The target is a putative sensory box-containing diguanylate cyclase from Gammaproteobacteria.

Target sequence: MNHSKELLQSPLFQSVAGLAFESVMVTDVTDNHKNSVIIYVNQAFTDLTGYSADDVLGKTPGLLQGPETDKAETDRLSDDLKNNRTFHGSTINYRKDGTPFNIEWKVSPVMDGAKVTHYVAVQRAVG

Starting minibinder sequence: SVMVAALIILFDEFFDEAGRHRGLSPRLRRKIRRARRRFLRVKREAEAGAPAEEIEAKFAEIYEMLKSN

Here is the predicted structure of the unmutated complex.
Amino acid sequence: MNHSKELLQSPLFQSVAGLAFESVMVTDVTDNHKNSVIIYVNQAFTDLTGYSADDVLGKTPGLLQGPETDKAETDRLSDDLKNNRTFHGSTINYRKDGTPFNIEWKVSPVMDGAKVTHYVAVQRAVG
Amino acid sequence: SVMVAALIILFDEFFDEAGRHRGLSPRLRRKIRRARRRFLRVKREAEAGAPAEEIEAKFAEIYEMLKSN
């Protein structure tokens, strides 16, 4: 089953993600959601973080984390994703140049029946 | 369908952020409100089991409403 190719090949999905005011990142799903890899980012992601798509495709979203990242928030994210819930929270992420910035972010599971096939993460700078 | 579910997430986030945007012109605000009403109707149709191809076509129309100026 190749749901990742279906999303990446859809002109409509890419067009709608391109309308977003906020950074959009999509990952695949693995048995351990922390190992899910980035398969898509929009231009707003690059504008916000300084990372190009080439920099991040195939890597995990944890690449954005650093010393001040709130472990309690990432633990809560893990619990929400394990239970197929949408996560909404805030933390400190790091740009490509190492600059910390405060974000609000939301991670939503894409469901095919009872099965999660992708995660859609949306983030914006705050504060 | 996976595509429909993903599109719903993207449109939900777009309309949520648009609602927090200050400084939108009244004309643009009205267009976004119209598009949101149509999106919510299409979302309900999808949840009721409407065929994915029909839902995708309606989402494409909503995208075109939002893209046009």

All structures and outcomes here are computed predictions, with no experimental measurement behind them.

## Variant 1: F59Q

Problem: Phe59, on binder helix 3, only grazes the target's Leu12. Can glutamine replace it?

Solution: F59Q is expected to reduce affinity sharply, and no reliable binding pose emerges. So little target contact cannot explain the loss; the ring may instead support the binder's own fold. The starting design remains the incumbent, the best so far and the basis of each variant until it is beaten.

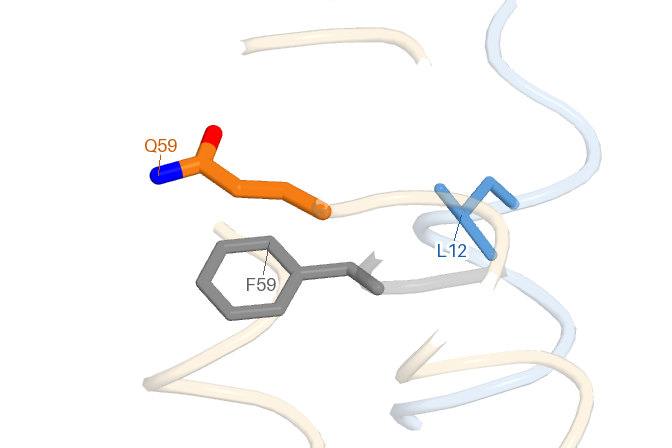
F59Q overlaid on the incumbent's pose, with the old side chain gray, the new one orange and target Leu12 blue. Dashes in these pictures mark polar contacts in a single prediction; only those that persist from model to model count as bonds in the text.

## Variant 2: F59K

Problem: What if Phe59, at the edge of target Leu12, becomes lysine?

Solution: Again, a large reduction in affinity is expected, with no dependable pose. Neutral and charged polar replacements fare alike, suggesting that this position needs a hydrophobic residue.

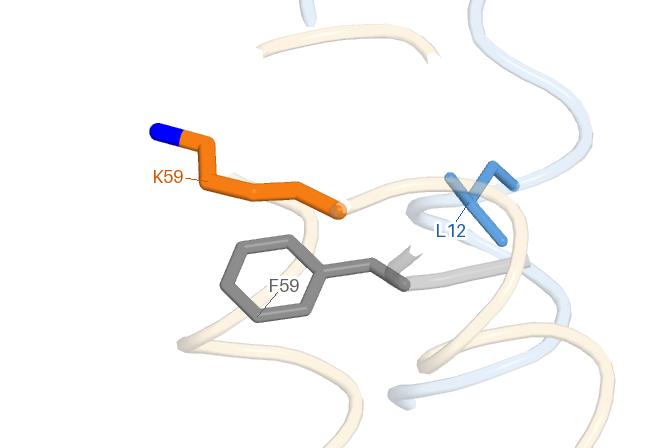
F59K overlaid on the incumbent's pose beside target Leu12.

## Variant 3: V2W

Problem: Val2, on binder helix 1, rests against target Leu7, Asp112 and Thr117. What does tryptophan do here?

Solution: Predicted affinity is essentially unchanged. Trp2 hydrogen-bonds to target His3 and touches Glu6, Leu7 and His118. The helix end apparently has room for a ring, which trades one set of contacts for another.

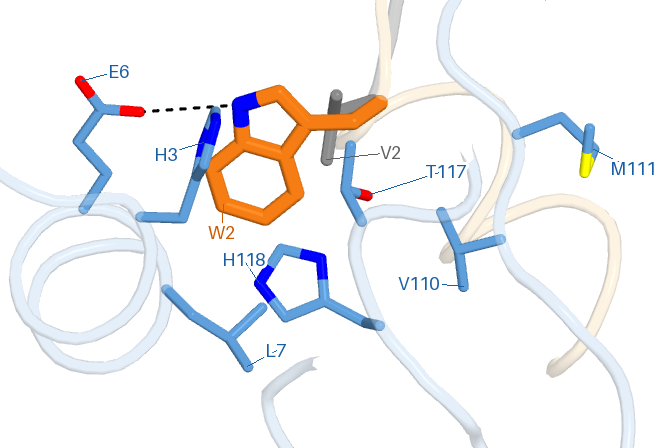
V2W among target His3, Glu6, Leu7 and His118.

## Variant 4: E13K

Problem: Glu13, on binder helix 1, touches target Val122 and forms a salt bridge with Lys106. What follows from reversing its charge?

Solution: E13K is expected to leave affinity about the same. Lys13 keeps the Val122 contact and pairs with target Glu22, so one salt bridge probably compensates for the other.

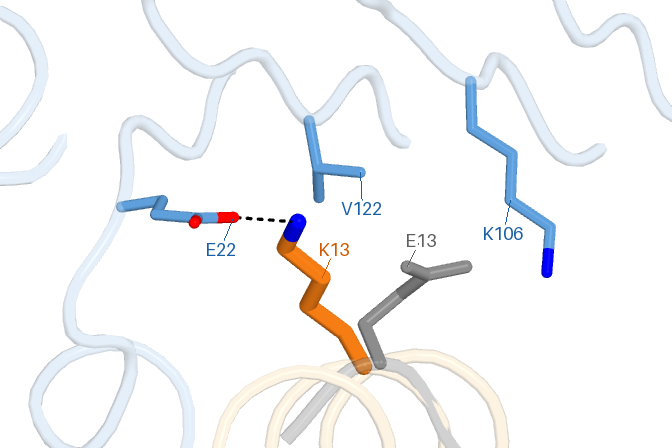
E13K with target Glu22, Lys106 and Val122.

## Variant 5: A18R

Problem: Ala18, late in binder helix 1, lies against target Phe21. How does arginine fare?

Solution: This replacement is expected to reduce affinity greatly, and the binder's placement becomes uncertain. A long, charged side chain may be hard to accommodate beside that aromatic ring.

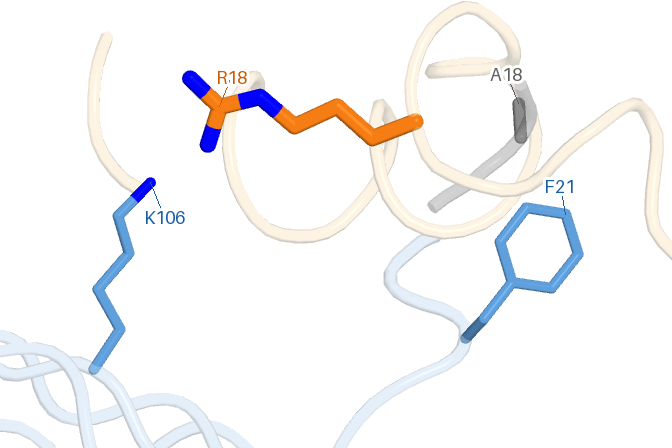
A18R overlaid on the incumbent's pose near target Phe21 and Lys106.

## Variant 6: A18V

Problem: Does valine suit the spot where Ala18 meets target Phe21?

Solution: Little change in affinity is expected. Val18 still touches Phe21, while binder Phe14 loses that contact and binder Glu17 gains a hydrogen bond to Phe21's backbone. Modest nonpolar bulk seems tolerable.

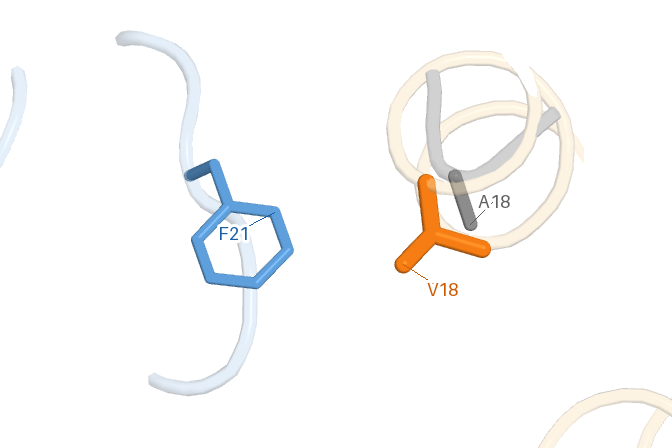
A18V beside target Phe21.

## Variant 7: E17F

Problem: Glu17, on binder helix 1, touches target Phe21 and the like-charged Glu22, and forms a salt bridge with Arg124. What happens with phenylalanine?

Solution: Affinity is expected to hold steady. Phe17 contacts Phe21 and Glu22 without the salt bridge. Removing an attraction and a repulsion together may cancel out.

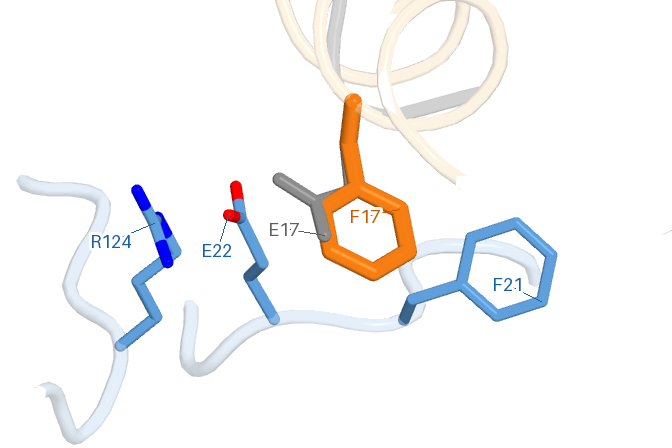
E17F with target Phe21, Glu22 and Arg124.

## Variant 8: V2F/L10Y

Problem: On binder helix 1, Val2 meets target Leu7, Asp112 and Thr117, while Leu10 nestles against target Phe13, Val16 and Ala17. What if both become aromatic?

Solution: The pair is expected to reduce affinity severely and yields no trustworthy pose. Since position 2 tolerates tryptophan, Tyr10 is the likelier cause, though this variant cannot separate them.

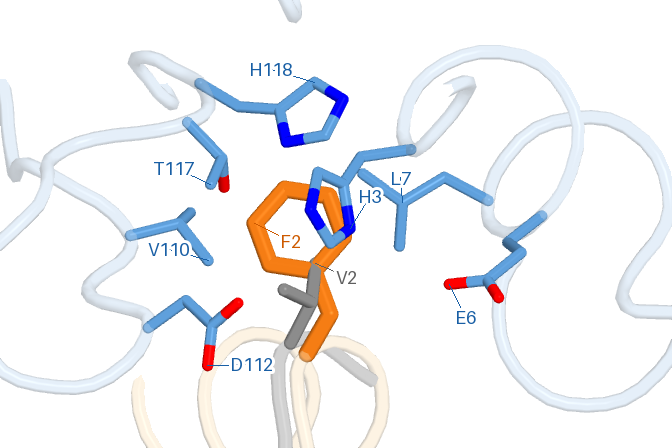
V2F overlaid on the incumbent's pose near target Leu7, Asp112 and Thr117.

## Variant 9: L7Q/A60I

Problem: Binder Leu7, on helix 1, contacts target Leu12 and Val16; binder Ala60, on helix 3, also meets Leu12. How do glutamine and isoleucine compare?

Solution: Expected affinity falls steeply, leaving the pose unresolved. Glutamine may disrupt a hydrophobic patch, isoleucine may crowd it, or both.

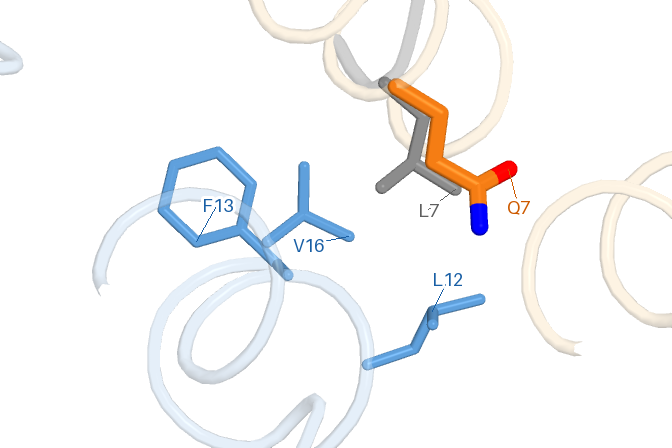
L7Q overlaid on the incumbent's pose with target Leu12, Phe13 and Val16.

## Variant 10: Y63D

Problem: Tyr63, on binder helix 3, lies across target Ser15, Val16 and Leu19. Can aspartate take its place?

Solution: Y63D is expected to reduce affinity, and its contacts cannot be assigned reliably. A negative charge is plausibly costly against this largely nonpolar surface.

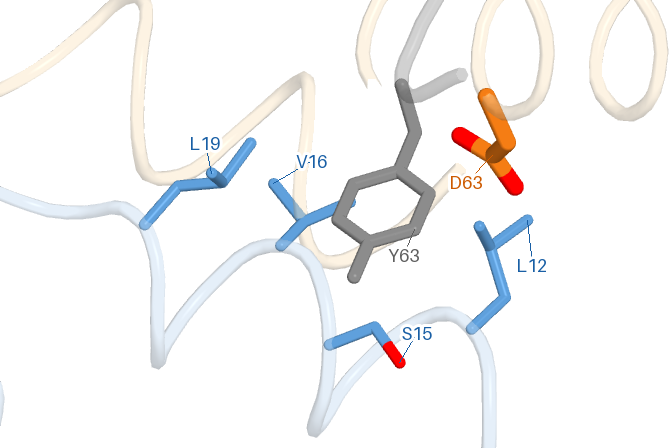
Y63D overlaid on the incumbent's pose by target Ser15, Val16 and Leu19.

## Variant 11: L10H

Problem: Binder Leu10 sits among target Phe13, Val16 and Ala17. What is the effect of histidine?

Solution: A major loss of affinity is predicted, with no settled pose. Histidine's polar ring probably lacks hydrogen-bond partners in this greasy pocket.

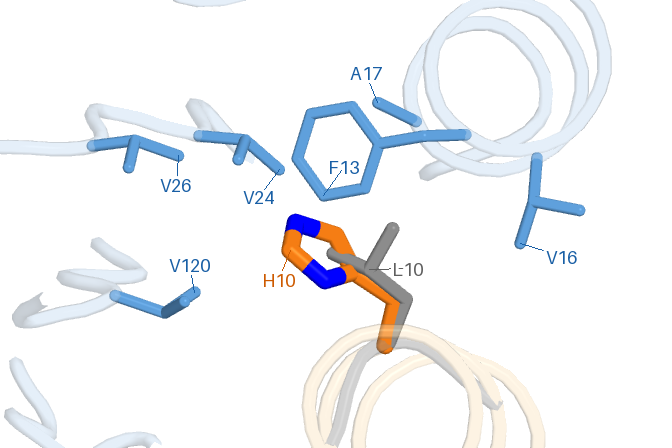
L10H overlaid on the incumbent's pose among target Phe13, Val16 and Ala17.

## Variant 12: A5Y

Problem: Ala5, on binder helix 1, just brushes target Val110 and Met111. Does tyrosine's longer reach matter?

Solution: The expected affinity hardly moves. Tyr5 does make fuller contact with both residues, but added contact at what seems to be the interface rim may be worth little.

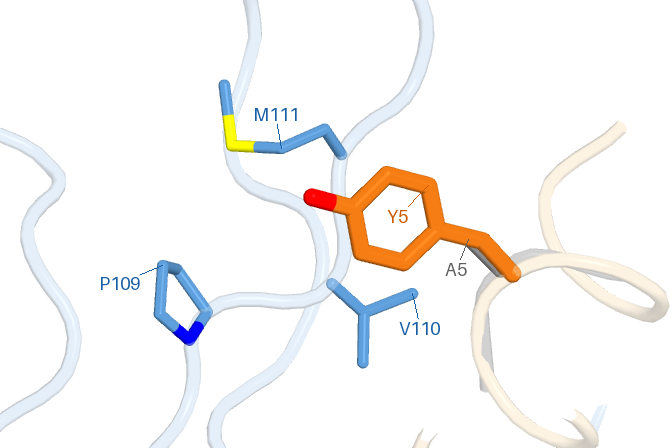
A5Y beside target Pro109, Val110 and Met111.

## Variant 13: E17R

Problem: Binder Glu17 touches target Phe21 and Glu22 and pairs with Arg124. What does a positive charge do?

Solution: No appreciable shift in affinity is expected. Arg17 forms a salt bridge with Glu22 but sits close to Arg124, apparently just exchanging the attractive and repulsive partners.

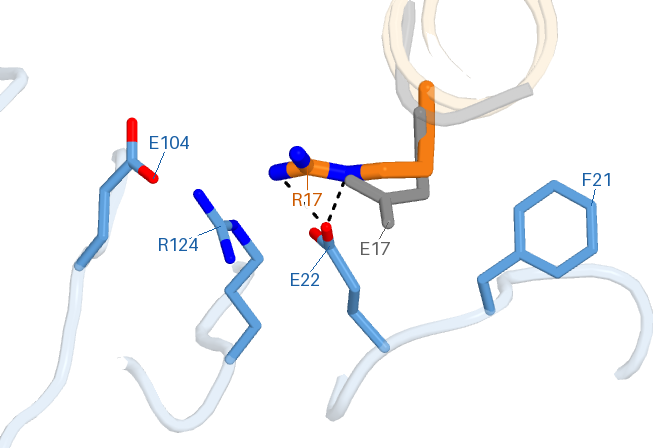
E17R with target Phe21, Glu22 and Arg124.

## Variant 14: I9Q

Problem: Ile9, on binder helix 1, presses against the target's strands at Ser108, Val110 and Val120. Will glutamine serve?

Solution: I9Q is expected to reduce affinity, and no convincing pose is found. A polar amide is probably a poorer partner for those valines than isoleucine's branched hydrocarbon.

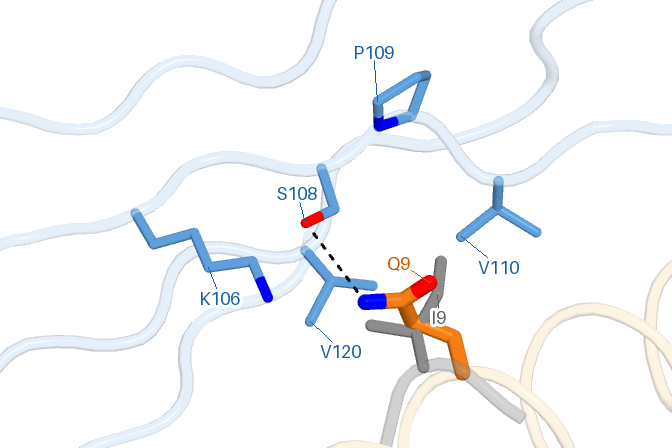
I9Q near target Ser108, Val110 and Val120.

## Variant 15: L10Y

Problem: What does tyrosine alone do where binder Leu10 meets target Phe13, Val16 and Ala17?

Solution: It is expected to reduce affinity drastically, with the pose left in doubt. L10Y is thus sufficient to account for the V2F/L10Y result. Like histidine, tyrosine brings a rigid ring with a polar group into a pocket that seems to prefer leucine.

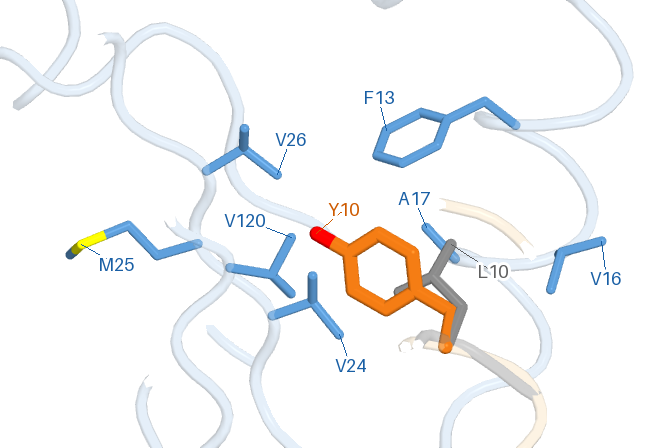
L10Y overlaid on the incumbent's pose among target Phe13, Val16, Ala17 and Val24.

## Variant 16: M3L

Problem: Met3, on binder helix 1, contacts target Leu7 and Ser10. What comes of switching to leucine?

Solution: M3L is expected to enhance affinity greatly, making this the new incumbent. Leu3 touches target Ser10 and Phe13. Its branched, less flexible side chain may settle against the surface at a lower entropic cost, although the contacts alone hardly explain so large a gain.

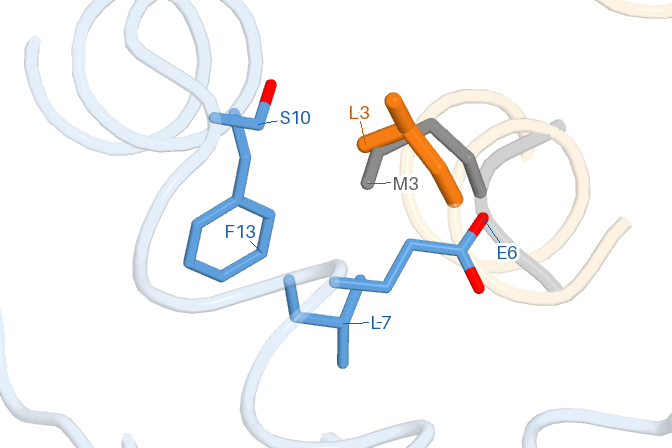
M3L with target Leu7, Ser10 and Phe13.

## Variant 17: L3M/I9R

Problem: Binder Leu3 meets target Ser10 and Phe13, and binder Ile9 meets target Ser108, Val110 and Val120. What if methionine returns alongside an arginine at position 9?

Solution: Predicted affinity drops far below the incumbent's, without a credible pose. The variant undoes a favorable replacement and puts charge where glutamine is already disfavored, so both probably contribute. Leu3 and Ile9 stay.

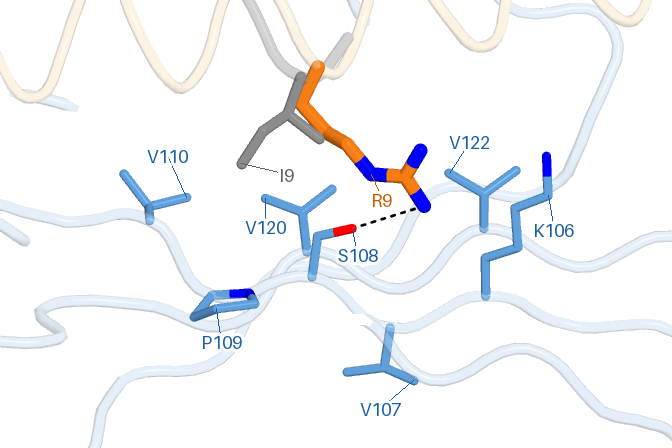
I9R near target Lys106, Ser108, Val110 and Val120.

## Variant 18: F14Y/Y63N

Problem: Phe14, on binder helix 1, touches target Leu19 and Phe21, while binder Tyr63 covers target Ser15, Val16 and Leu19. How do tyrosine and asparagine fare in their places?

Solution: Together they are expected to enhance affinity, and both join Leu3 in the incumbent. Tyr14 keeps the same partners; Asn63 touches target Leu12 and Val16 and hydrogen-bonds to Ser15. A neutral amide may satisfy that serine without aspartate's charge, but neither replacement is tested alone.

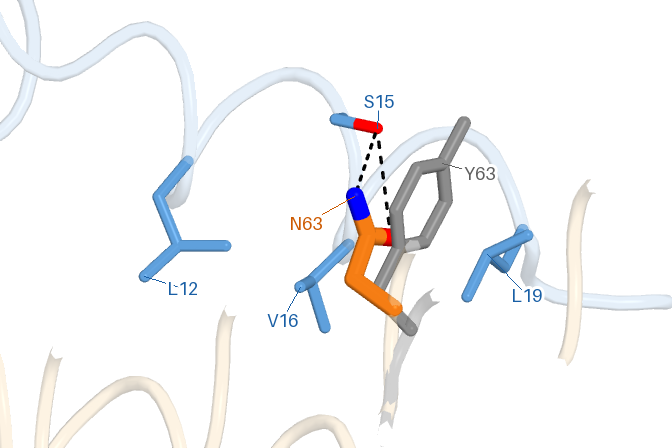
Y63N with target Leu12, Ser15, Val16 and Leu19.

## Variant 19: E17A

Problem: In this incumbent, Glu17 still touches target Phe21 and Glu22 but has no salt bridge to Arg124. What does trimming it to alanine do?

Solution: Enhanced affinity is expected, and E17A is kept. Ala17 preserves both contacts, likely relieving repulsion from Glu22. Elsewhere, binder Ala6 gains contact with target Leu7, and binder Arg20 with target Arg124. Phenylalanine and arginine also remove the acid, yet bring no gain in the starting design, so small size or the changed surroundings may matter.

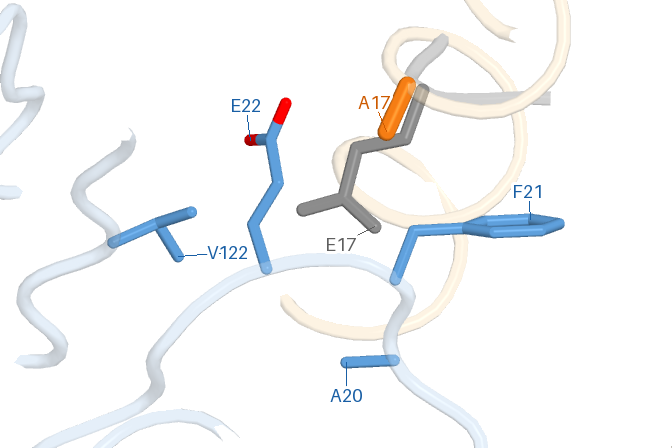
E17A beside target Ala20, Phe21 and Glu22.

## What the target wants

The best design overall carries M3L/F14Y/E17A/Y63N. Its interface is modelled with confidence, and its expected affinity is far above the starting design's.

Final sequence: SVLVAALIILFDEYFDAAGRHRGLSPRLRRKIRRARRRFLRVKREAEAGAPAEEIEAKFAEINEMLKSN

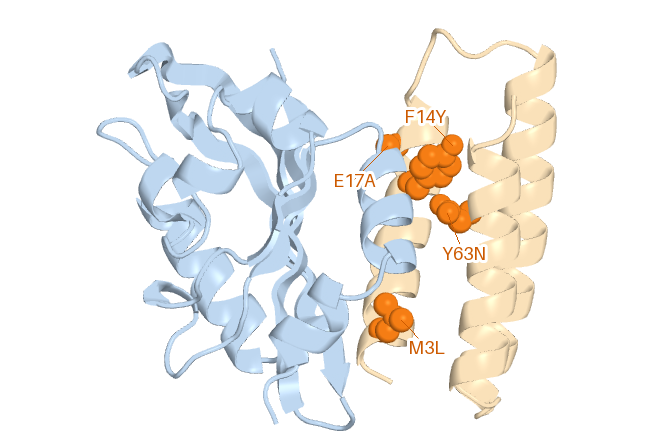
The final complex, with the target pale blue, the binder pale orange and the side chains of M3L/F14Y/E17A/Y63N as orange spheres.

The predictions favor an aliphatic face on binder helix 1: Leu10 against target Phe13, Val16, Ala17 and Val24, and Ile9 against target Val110 and Val120. Binder Leu7 probably contributes too. Leucine is preferred over methionine at position 3, where it touches target Leu7 and Ser10 in the final model.

Around target Phe21, the favored binder has an aromatic residue at 14, alanine at 17 and a small nonpolar residue at 18. On helix 3 it retains Phe59 and, in combination with Tyr14, places a neutral Asn63 beside target Ser15.

The predictions argue against polar or charged replacements at binder positions 9 and 59, polar rings at 10, arginine at 18 and aspartate at 63. Larger rings at 2 or 5 and charge reversals at 13 or 17 are tolerated, but offer no expected gain in affinity.